# A nanobody against an Lrp family regulator from Phyllobacterium

Target sequence: MKPVFLQLQCFPGKTYEVAAALFEREIVSELYSTSGDYDLLMKIYIPEDQDIGKFINDNVLDIAGIARSLTTMTFTAF

Starting nanobody sequence: QVQLQESGGGLVQPGGSLRLSCAASGFTFSDYLMSWVRQAPGEGREWVSDINSSGGDIFYADSVKGRFTIARDNVKNTLYLLMDSLKSDDTAVYYCARRRLYDGYEIDDPYDHWGQGTQVTVSS

The predicted pose of the binder on its target:
């Protein structure tokens, strides 16, 4: 299993509510509020036998309040 | 052939109410998060509300919270916006929008399909 990182920009005033909704999905390995253009940085693990796009759509992007997202895949852990 | 068609707009006095509808076809409506977005004359788009695929997760922009209600009927493939206590600031074209499916790339525009819009005018 390799981590996937997501940066999420939330609609104004919705960051804490989005964070709470992410935790309720029980997919979050790590979640941080961040400075810059994005509001949240999230680390998740996606089972290797699942479609990555479908997993993200069903479990992350089906959460209300998210305006933009950036997904970063990983290959090698050092 | 994704189609989104808004209806229910019109002219209404301040304090009045309207119910907007968005008929969806050409896709599995119940798989998608849906949004209302509005655009006032001479302004950019303003997000109004999101409702997730099941209807269980809903957020509103602070400017409309407590006055507007988003709802969906996944049997009839229809999205709704119930607008109460309307103000002149609510005058805009209201669009129904479908959330883009994510395939591993950056999503810089969260929506992949928009309806034509329906005009709401709040004027005394």
């Amino acid at each position: 299993m390799k981590p996937v990182f997501l940066q999420l920009q939330c609609f104004p005033g919705k960051t804490y509510e989005v964070a709470a909704a992410l935790f309720e999905r029980e997919i979050v390995s790590e979640l941080y509020s961040t400075s810059g253009d994005y509001d949240l940085l999230m680390k998740i693990y996606i089972p290797e036998d699942q479609d990555i796009g479908k997993f993200i759509n069903d479990n992350v992007l089906d959460i209300a309040g998210i305006a933009r997202s950036l997904t970063t895949m990983t290959f090698t852990a050092f | 052939q994704v189609q989104l068609q808004e209806s229910g707009g019109g002219l209404v006095q301040p304090g009045g109410s309207l119910r907007l509808s968005c008929a969806a076809s050409g896709f599995t409506f119940s798989d998608y998060l849906m949004s209302w977005v509005r655009q006032a004359p001479g302004e950019g788009r303003e997000w109004v509300s999101d409702i997730n695929s099941s209807g269980g997760d809903i957020f509103y922009a602070d400017s409309v919270k407590g006055r507007f209600t988003i709802a969906r009927d996944n049997v009839k493939n229809t999205l709704y916006l119930l607008m109460d206590s309307l103000k002149s600031d609510d005058t805009a074209v209201y669009y129904c929008a479908r959330r883009r499916l994510y395939d591993g790339y950056e999503i810089d525009d969260p929506y992949d399909h928009w309806g034509q819009g329906t005009q709401v005018t709040v004027s005394s």

The target is a DNA-binding Lrp family transcriptional regulator from Phyllobacterium, possibly a single domain of it, and the binder is a 124-residue nanobody (VHH). Residues are numbered sequentially along each chain, not by an antibody scheme. All structures and binding effects here come from computation, not measurement.

The site on the target spans a helical stretch from Ile52 to Asp62, a loop from Ile63 to Ile66, a strand from Ala67 to Thr71, and a neighbouring patch around Phe11 and Lys14. The nanobody's second binding loop, CDR2, meets target Asp62, Ala64 and Gly65, while its third, CDR3, lies across the helical stretch and the strand. Its framework covers target Phe11 and Lys14. Each candidate is built on the running best and compared with it.

## CDR3 and the loop and strand of the target

Carrying Tyr105→Gly, the binder is predicted to bind better than the starting design. Tyr105, in CDR3, has no lasting contact with the target, whereas the glycine forms a backbone-to-backbone hydrogen bond with target Thr71. That link to the strand may contribute to the gain, although a backbone bond need not require glycine. This candidate becomes the running best.

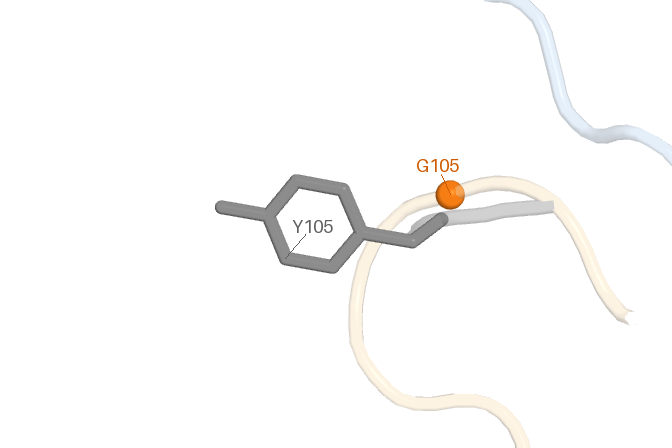
Tyr105→Gly, with the old side chain in gray and the new residue in orange; target residues, blue in close-ups, are too distant to appear here. Only one of the repeated predictions is pictured each time, with dashes for its possible hydrogen bonds; some don't hold up in repeat predictions, and the text doesn't count them.

Once Asp50→Ile, Arg100→Ile and Ile107→Ser are made together, binding is expected to fall far below that of the running best. In CDR2, Ile50 rests against target Phe11 and Ala64 but lacks the aspartate's hydrogen bond to the Gly65 backbone. In CDR3, position 100 loses a glancing contact with target Leu61, and position 107 loses its backbone pairing with target Ser69. Binder Trp47 and Tyr60 also let go of target Lys14. The loss cannot be assigned to any one edit, and the set is dropped.

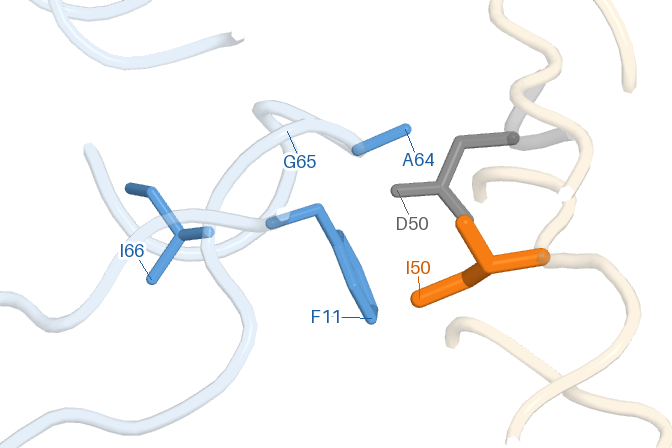
Asp50→Ile beside target Phe11, Ala64, Gly65 and Ile66.

## CDR3 along the helical stretch

If you make Tyr102→Phe, predicted binding stays about the same. Either ring lies against target Gly53, Ile56 and Thr71, and the backbone hydrogen bond to target Asn57 persists. The tyrosine hydroxyl therefore seems to add little. The running best keeps Tyr102.

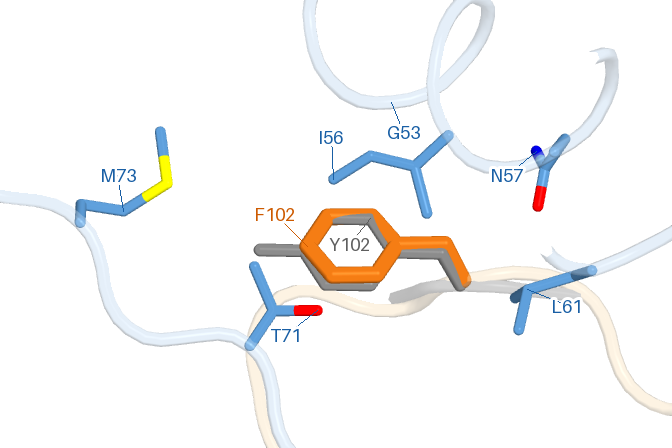
Tyr102→Phe among target Gly53, Ile56, Asn57 and Thr71.

Grafting Leu101→Gly, Gly105→Tyr and Tyr111→Phe onto the running best leaves its modelled grip essentially unchanged. Gly101 only grazes target Asn57, where leucine packs, and binder Arg99 loses its bond to the target Leu61 backbone. Meanwhile, Phe111 sits more fully against target Phe11, and the restored Tyr105 packs against target Thr71 while keeping the backbone bond. Gains and losses may cancel, and none of these edits is carried forward.

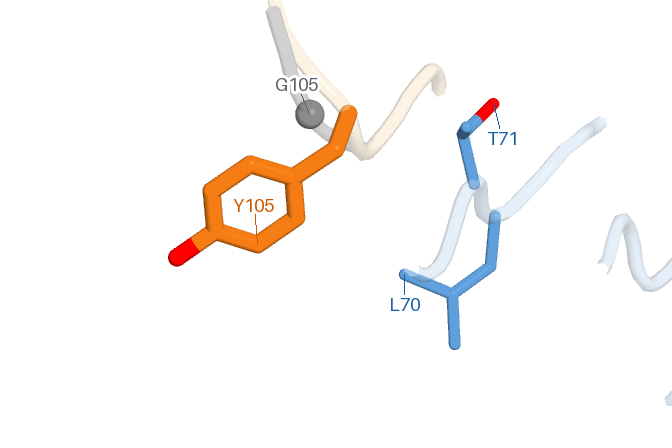
Gly105→Tyr next to target Leu70 and Thr71.

Carrying Leu101→Gln, the binder is predicted to bind much like the running best. Glutamine leans on target Asn57 as leucine does, suggesting that this contact does not need a purely hydrophobic side chain. Leu101 stays.

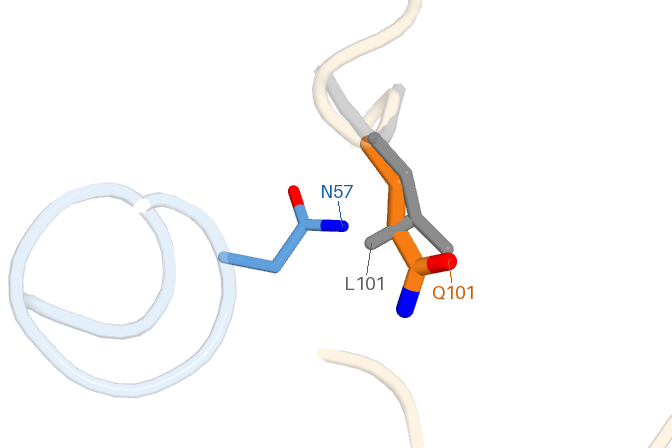
Leu101→Gln beside target Asn57.

Once Arg99→Ile is introduced, binding is expected to decrease sharply. Arg99 donates hydrogen bonds to the backbone of target Leu61 and Ile66, while the shorter, nonpolar isoleucine finds no stable partner. Elsewhere, binder Asp57 exchanges its bond to the target Ala64 backbone for a salt bridge with target Arg25. The likely cost is the loss of arginine's reach and its ability to bridge backbone carbonyls. The edit is discarded.

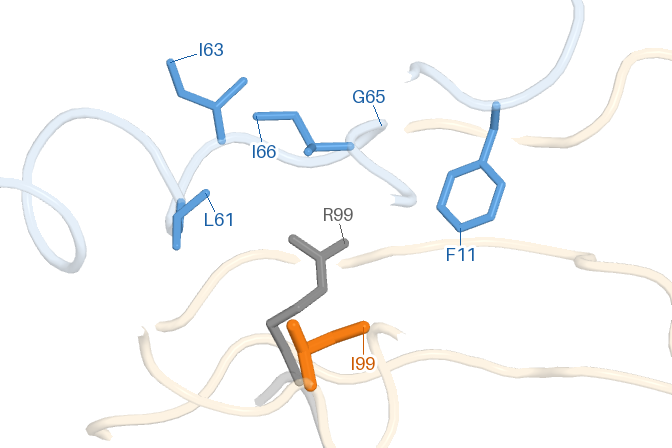
Arg99→Ile with target Phe11, Leu61, Ile63, Gly65 and Ile66.

## CDR2 at the acidic patch and adjoining loop

If you make Ser53→Arg, predicted binding goes up. Serine hydrogen-bonds to target Asp62 through both its side chain and its backbone. Arginine keeps the backbone bond, lies against target Asp58 and Asp62, and forms salt bridges with both. A long, positive side chain plausibly suits these two acids, about a helical turn apart. Binder Asn52 also gains a bond to target Asp62, though binder Arg99 loses its bond to target Leu61. This candidate is the new running best.

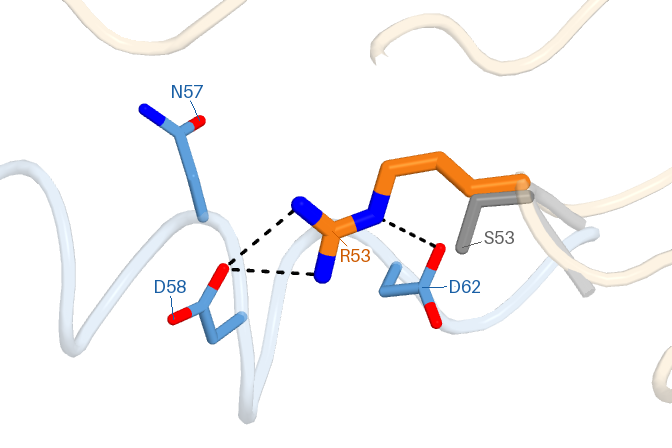
Ser53→Arg facing target Asn57, Asp58 and Asp62.

Grafting Asp50→Ile alone onto the running best improves its predicted grip. Both residues touch target Phe11 and Ala64, and isoleucine gives up the hydrogen bond to the target Gly65 backbone. A hydrocarbon side chain probably suits these nonpolar neighbours better than a charged group that must shed water. Binder Leu33 and Asp57 also settle against target Ala64, although a salt bridge from binder Asp108 to target Arg68 is among the contacts lost. The edit is kept, a reminder that one member of a poor combination can help on its own in another background.

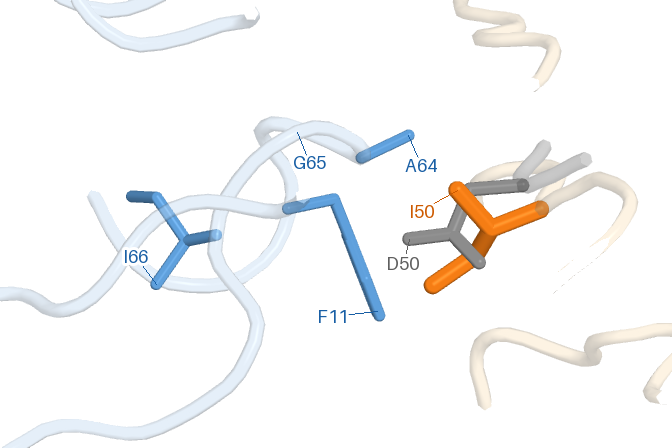
Asp50→Ile with target Phe11, Ala64, Gly65 and Ile66.

Carrying the reversal Arg53→Ser, the binder is predicted to bind far worse than the running best. Serine still hydrogen-bonds to target Asp62, but the salt bridges to that residue and to target Asp58 disappear, as does the contact between binder Tyr111 and target Phe11. This supports charge pairing as arginine's advantage over serine, and Arg53 stays.

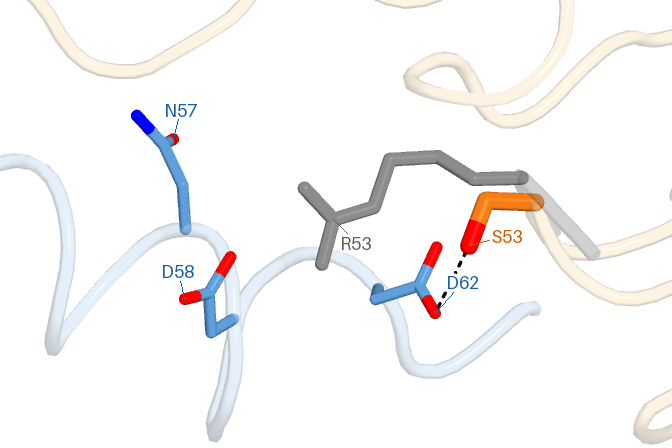
Arg53→Ser opposite target Asn57, Asp58 and Asp62.

## The helical face around target Asn57 and Leu61

Once Asp57→Met, Arg99→Val and Tyr102→His are combined in the binder, binding is expected to decrease. Met57, in CDR2, touches target Ile63 in place of the aspartate's packing and hydrogen bond at target Ala64. Val99 loses the arginine's bonds to target Leu61 and Ile66. His102 keeps its contacts with target Ile56 and Asn57, trades Gly53 for Leu61, and hydrogen-bonds to Thr71. Removing Arg99 is a reasonable suspect given the isoleucine result, but this candidate does not isolate it. All three edits are dropped.

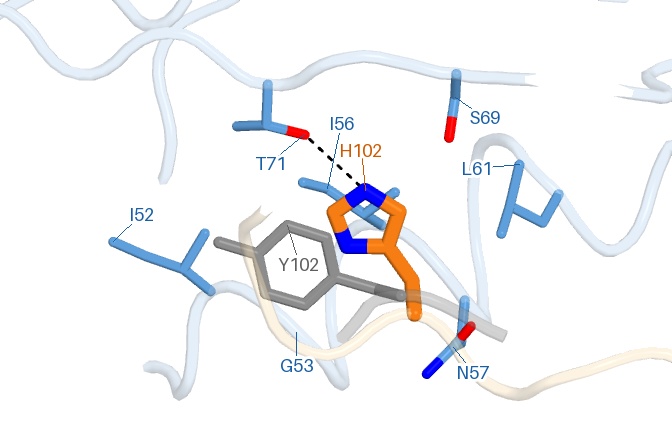
Tyr102→His among target Gly53, Ile56, Asn57, Leu61 and Thr71.

If you make Leu101→His, computed binding goes down. Histidine still rests on target Asn57, so the local contact does not explain the drop. Farther along CDR3, Pro110 comes away from target Ala67 and Tyr111 from target Phe11, which hints that the ring shifts how the loop sits. Leucine is retained.

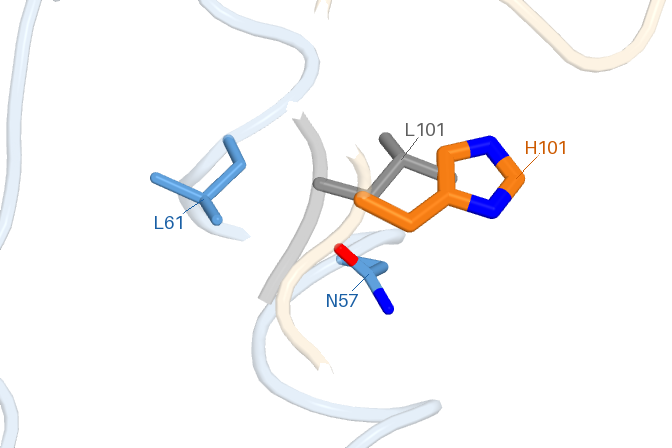
Leu101→His near target Asn57 and Leu61.

Grafting Arg99→His, Leu101→Glu and Ile107→Gln onto the running best greatly loosens its modelled grip. His99 touches target Phe11 but makes neither of the arginine's bonds to the target backbone. Glu101 leaves target Asn57, and binder Tyr102 loses its backbone bond to that residue. Gln107, like the isoleucine it replaces, only skims target Arg68 and Ser69. The lost contacts point toward positions 99 and 101 without separating them, and the running best stands.

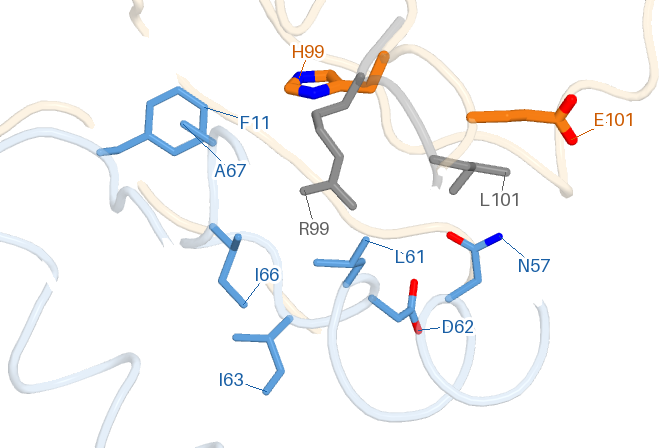
Arg99→His and Leu101→Glu with target Phe11, Asn57, Leu61 and Ile66.

Carrying Tyr102→Phe, now alongside Ile50 and Arg53, the binder is again predicted to bind like the running best. The ring still covers target Gly53, Ile56 and Thr71, and the backbone still bonds to target Asn57. The hydroxyl looks dispensable in this background too, but the candidate is not adopted.

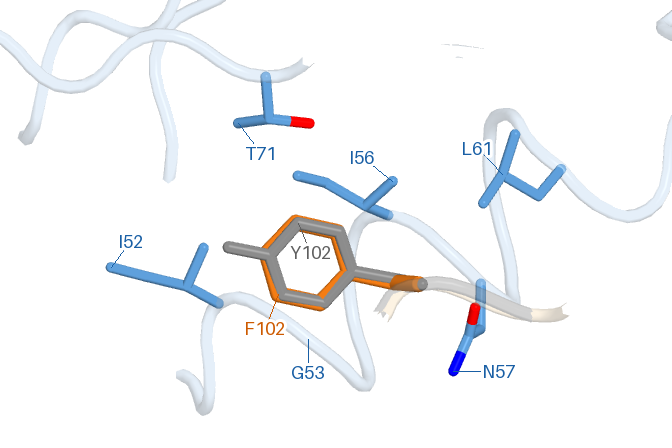
Tyr102→Phe against target Gly53, Ile56, Asn57 and Thr71.

## CDR2 and CDR3 across the site

Once Arg53→Gly, Phe59→Met and Gly105→Glu are made together, binding is expected to stay roughly level. Gly53 loses both salt bridges and only brushes target Asp62. Met59, in CDR2, preserves the ring's contacts with target Lys14, Glu17, Ala64 and Gly65, but not Val18. Gly105 by now only grazes target Ser69, and Glu105 has no persistent partner. Binder Asp108 regains its salt bridge to target Arg68, which may compensate in part, but the contacts do not really explain why losing Arg53 is tolerated here. The running best is unchanged.

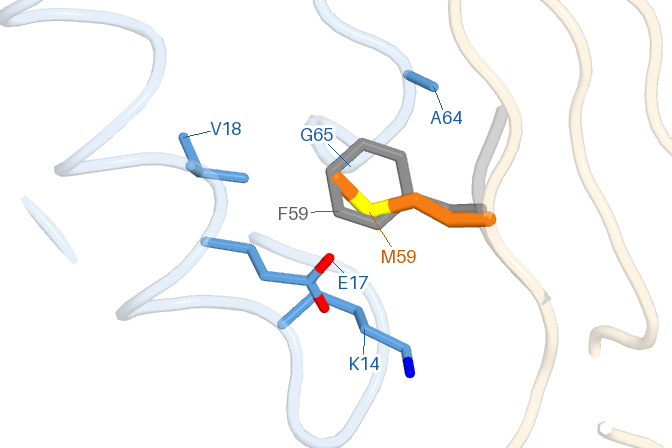
Phe59→Met among target Lys14, Glu17, Val18, Ala64 and Gly65.

If you make Arg53→Phe, predicted binding goes down steeply. The ring touches target Asp62 but cannot form salt bridges, and the backbone hydrogen bond is lost too. Binder Asn52 also loses its hold on target Asp62. A bulky, nonpolar group seems a poor match for this acidic patch, and arginine stays.

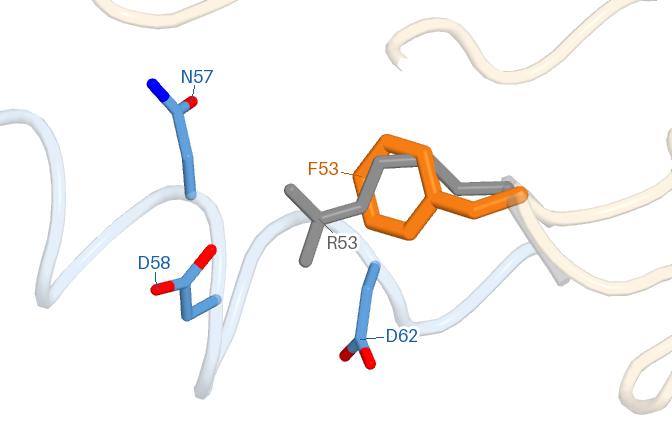
Arg53→Phe beside target Asn57, Asp58 and Asp62.

Grafting Tyr102→Phe, Ile107→Gln and Tyr111→Phe onto the running best improves its predicted grip. Phe102 keeps the tyrosine's contacts, and Phe111 stays against target Phe11. Where Ile107 only skims the strand, Gln107 hydrogen-bonds through its backbone to target Arg68 and through its side chain to the target Ser69 backbone. These bonds are a plausible source of the gain, since Tyr102→Phe alone is neutral. However, neither of the other edits is tested alone, and Gln107 makes no such bonds in its earlier combination. All three edits are carried forward.

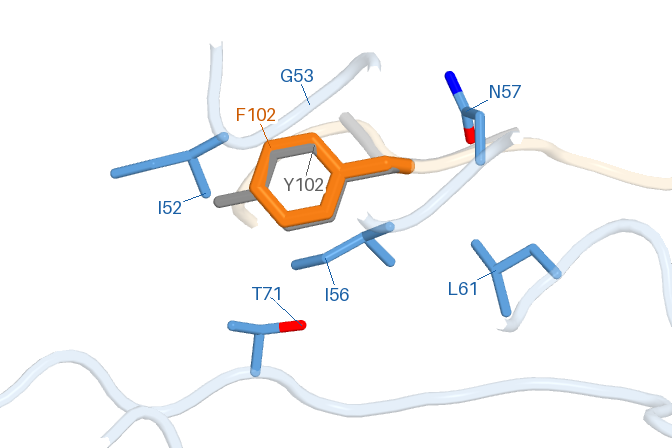
Tyr102→Phe with target Gly53, Ile56, Asn57, Leu61 and Thr71.

## The whole interface

That last candidate is the overall best, differing from the start by Asp50→Ile, Ser53→Arg, Tyr102→Phe, Tyr105→Gly, Ile107→Gln and Tyr111→Phe. It is predicted to bind far better than the starting nanobody, and its interface is modelled with confidence.

Final nanobody sequence: QVQLQESGGGLVQPGGSLRLSCAASGFTFSDYLMSWVRQAPGEGREWVSIINRSGGDIFYADSVKGRFTIARDNVKNTLYLLMDSLKSDDTAVYYCARRRLFDGGEQDDPFDHWGQGTQVTVSS

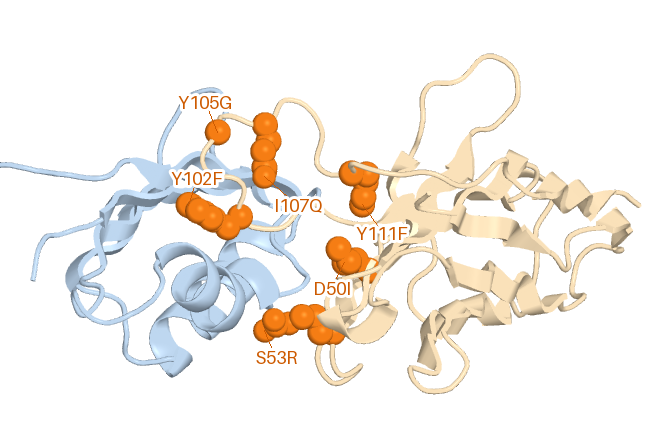
The whole final complex, with the target in pale blue, the binder in pale orange and the side chains that differ from the start as orange spheres.

The predictions favor a binder with two arginines: Arg99 to reach the backbone of target Leu61 and Ile66, and Arg53 to pair with target Asp58 and Asp62. Around them, they favor nonpolar isoleucine over aspartate at position 50, against target Phe11 and Ala64, with binder Trp47, Phe59 and Phe111 supplying aromatic packing nearby. At position 102, either tyrosine or phenylalanine serves to cover target Gly53, Ile56 and Thr71.

Along the target's strand, the predictions favor hydrogen bonds to the backbone, with Gln107 supported only in combination. Glycine is preferred to tyrosine at binder position 105 when that is the sole edit, and position 101 accepts leucine or glutamine. The choices predicted to weaken binding, and so best avoided, are histidine at 101, serine or phenylalanine in place of Arg53, and replacing Arg99, whose loss accompanies a worse result in every candidate that lacks it.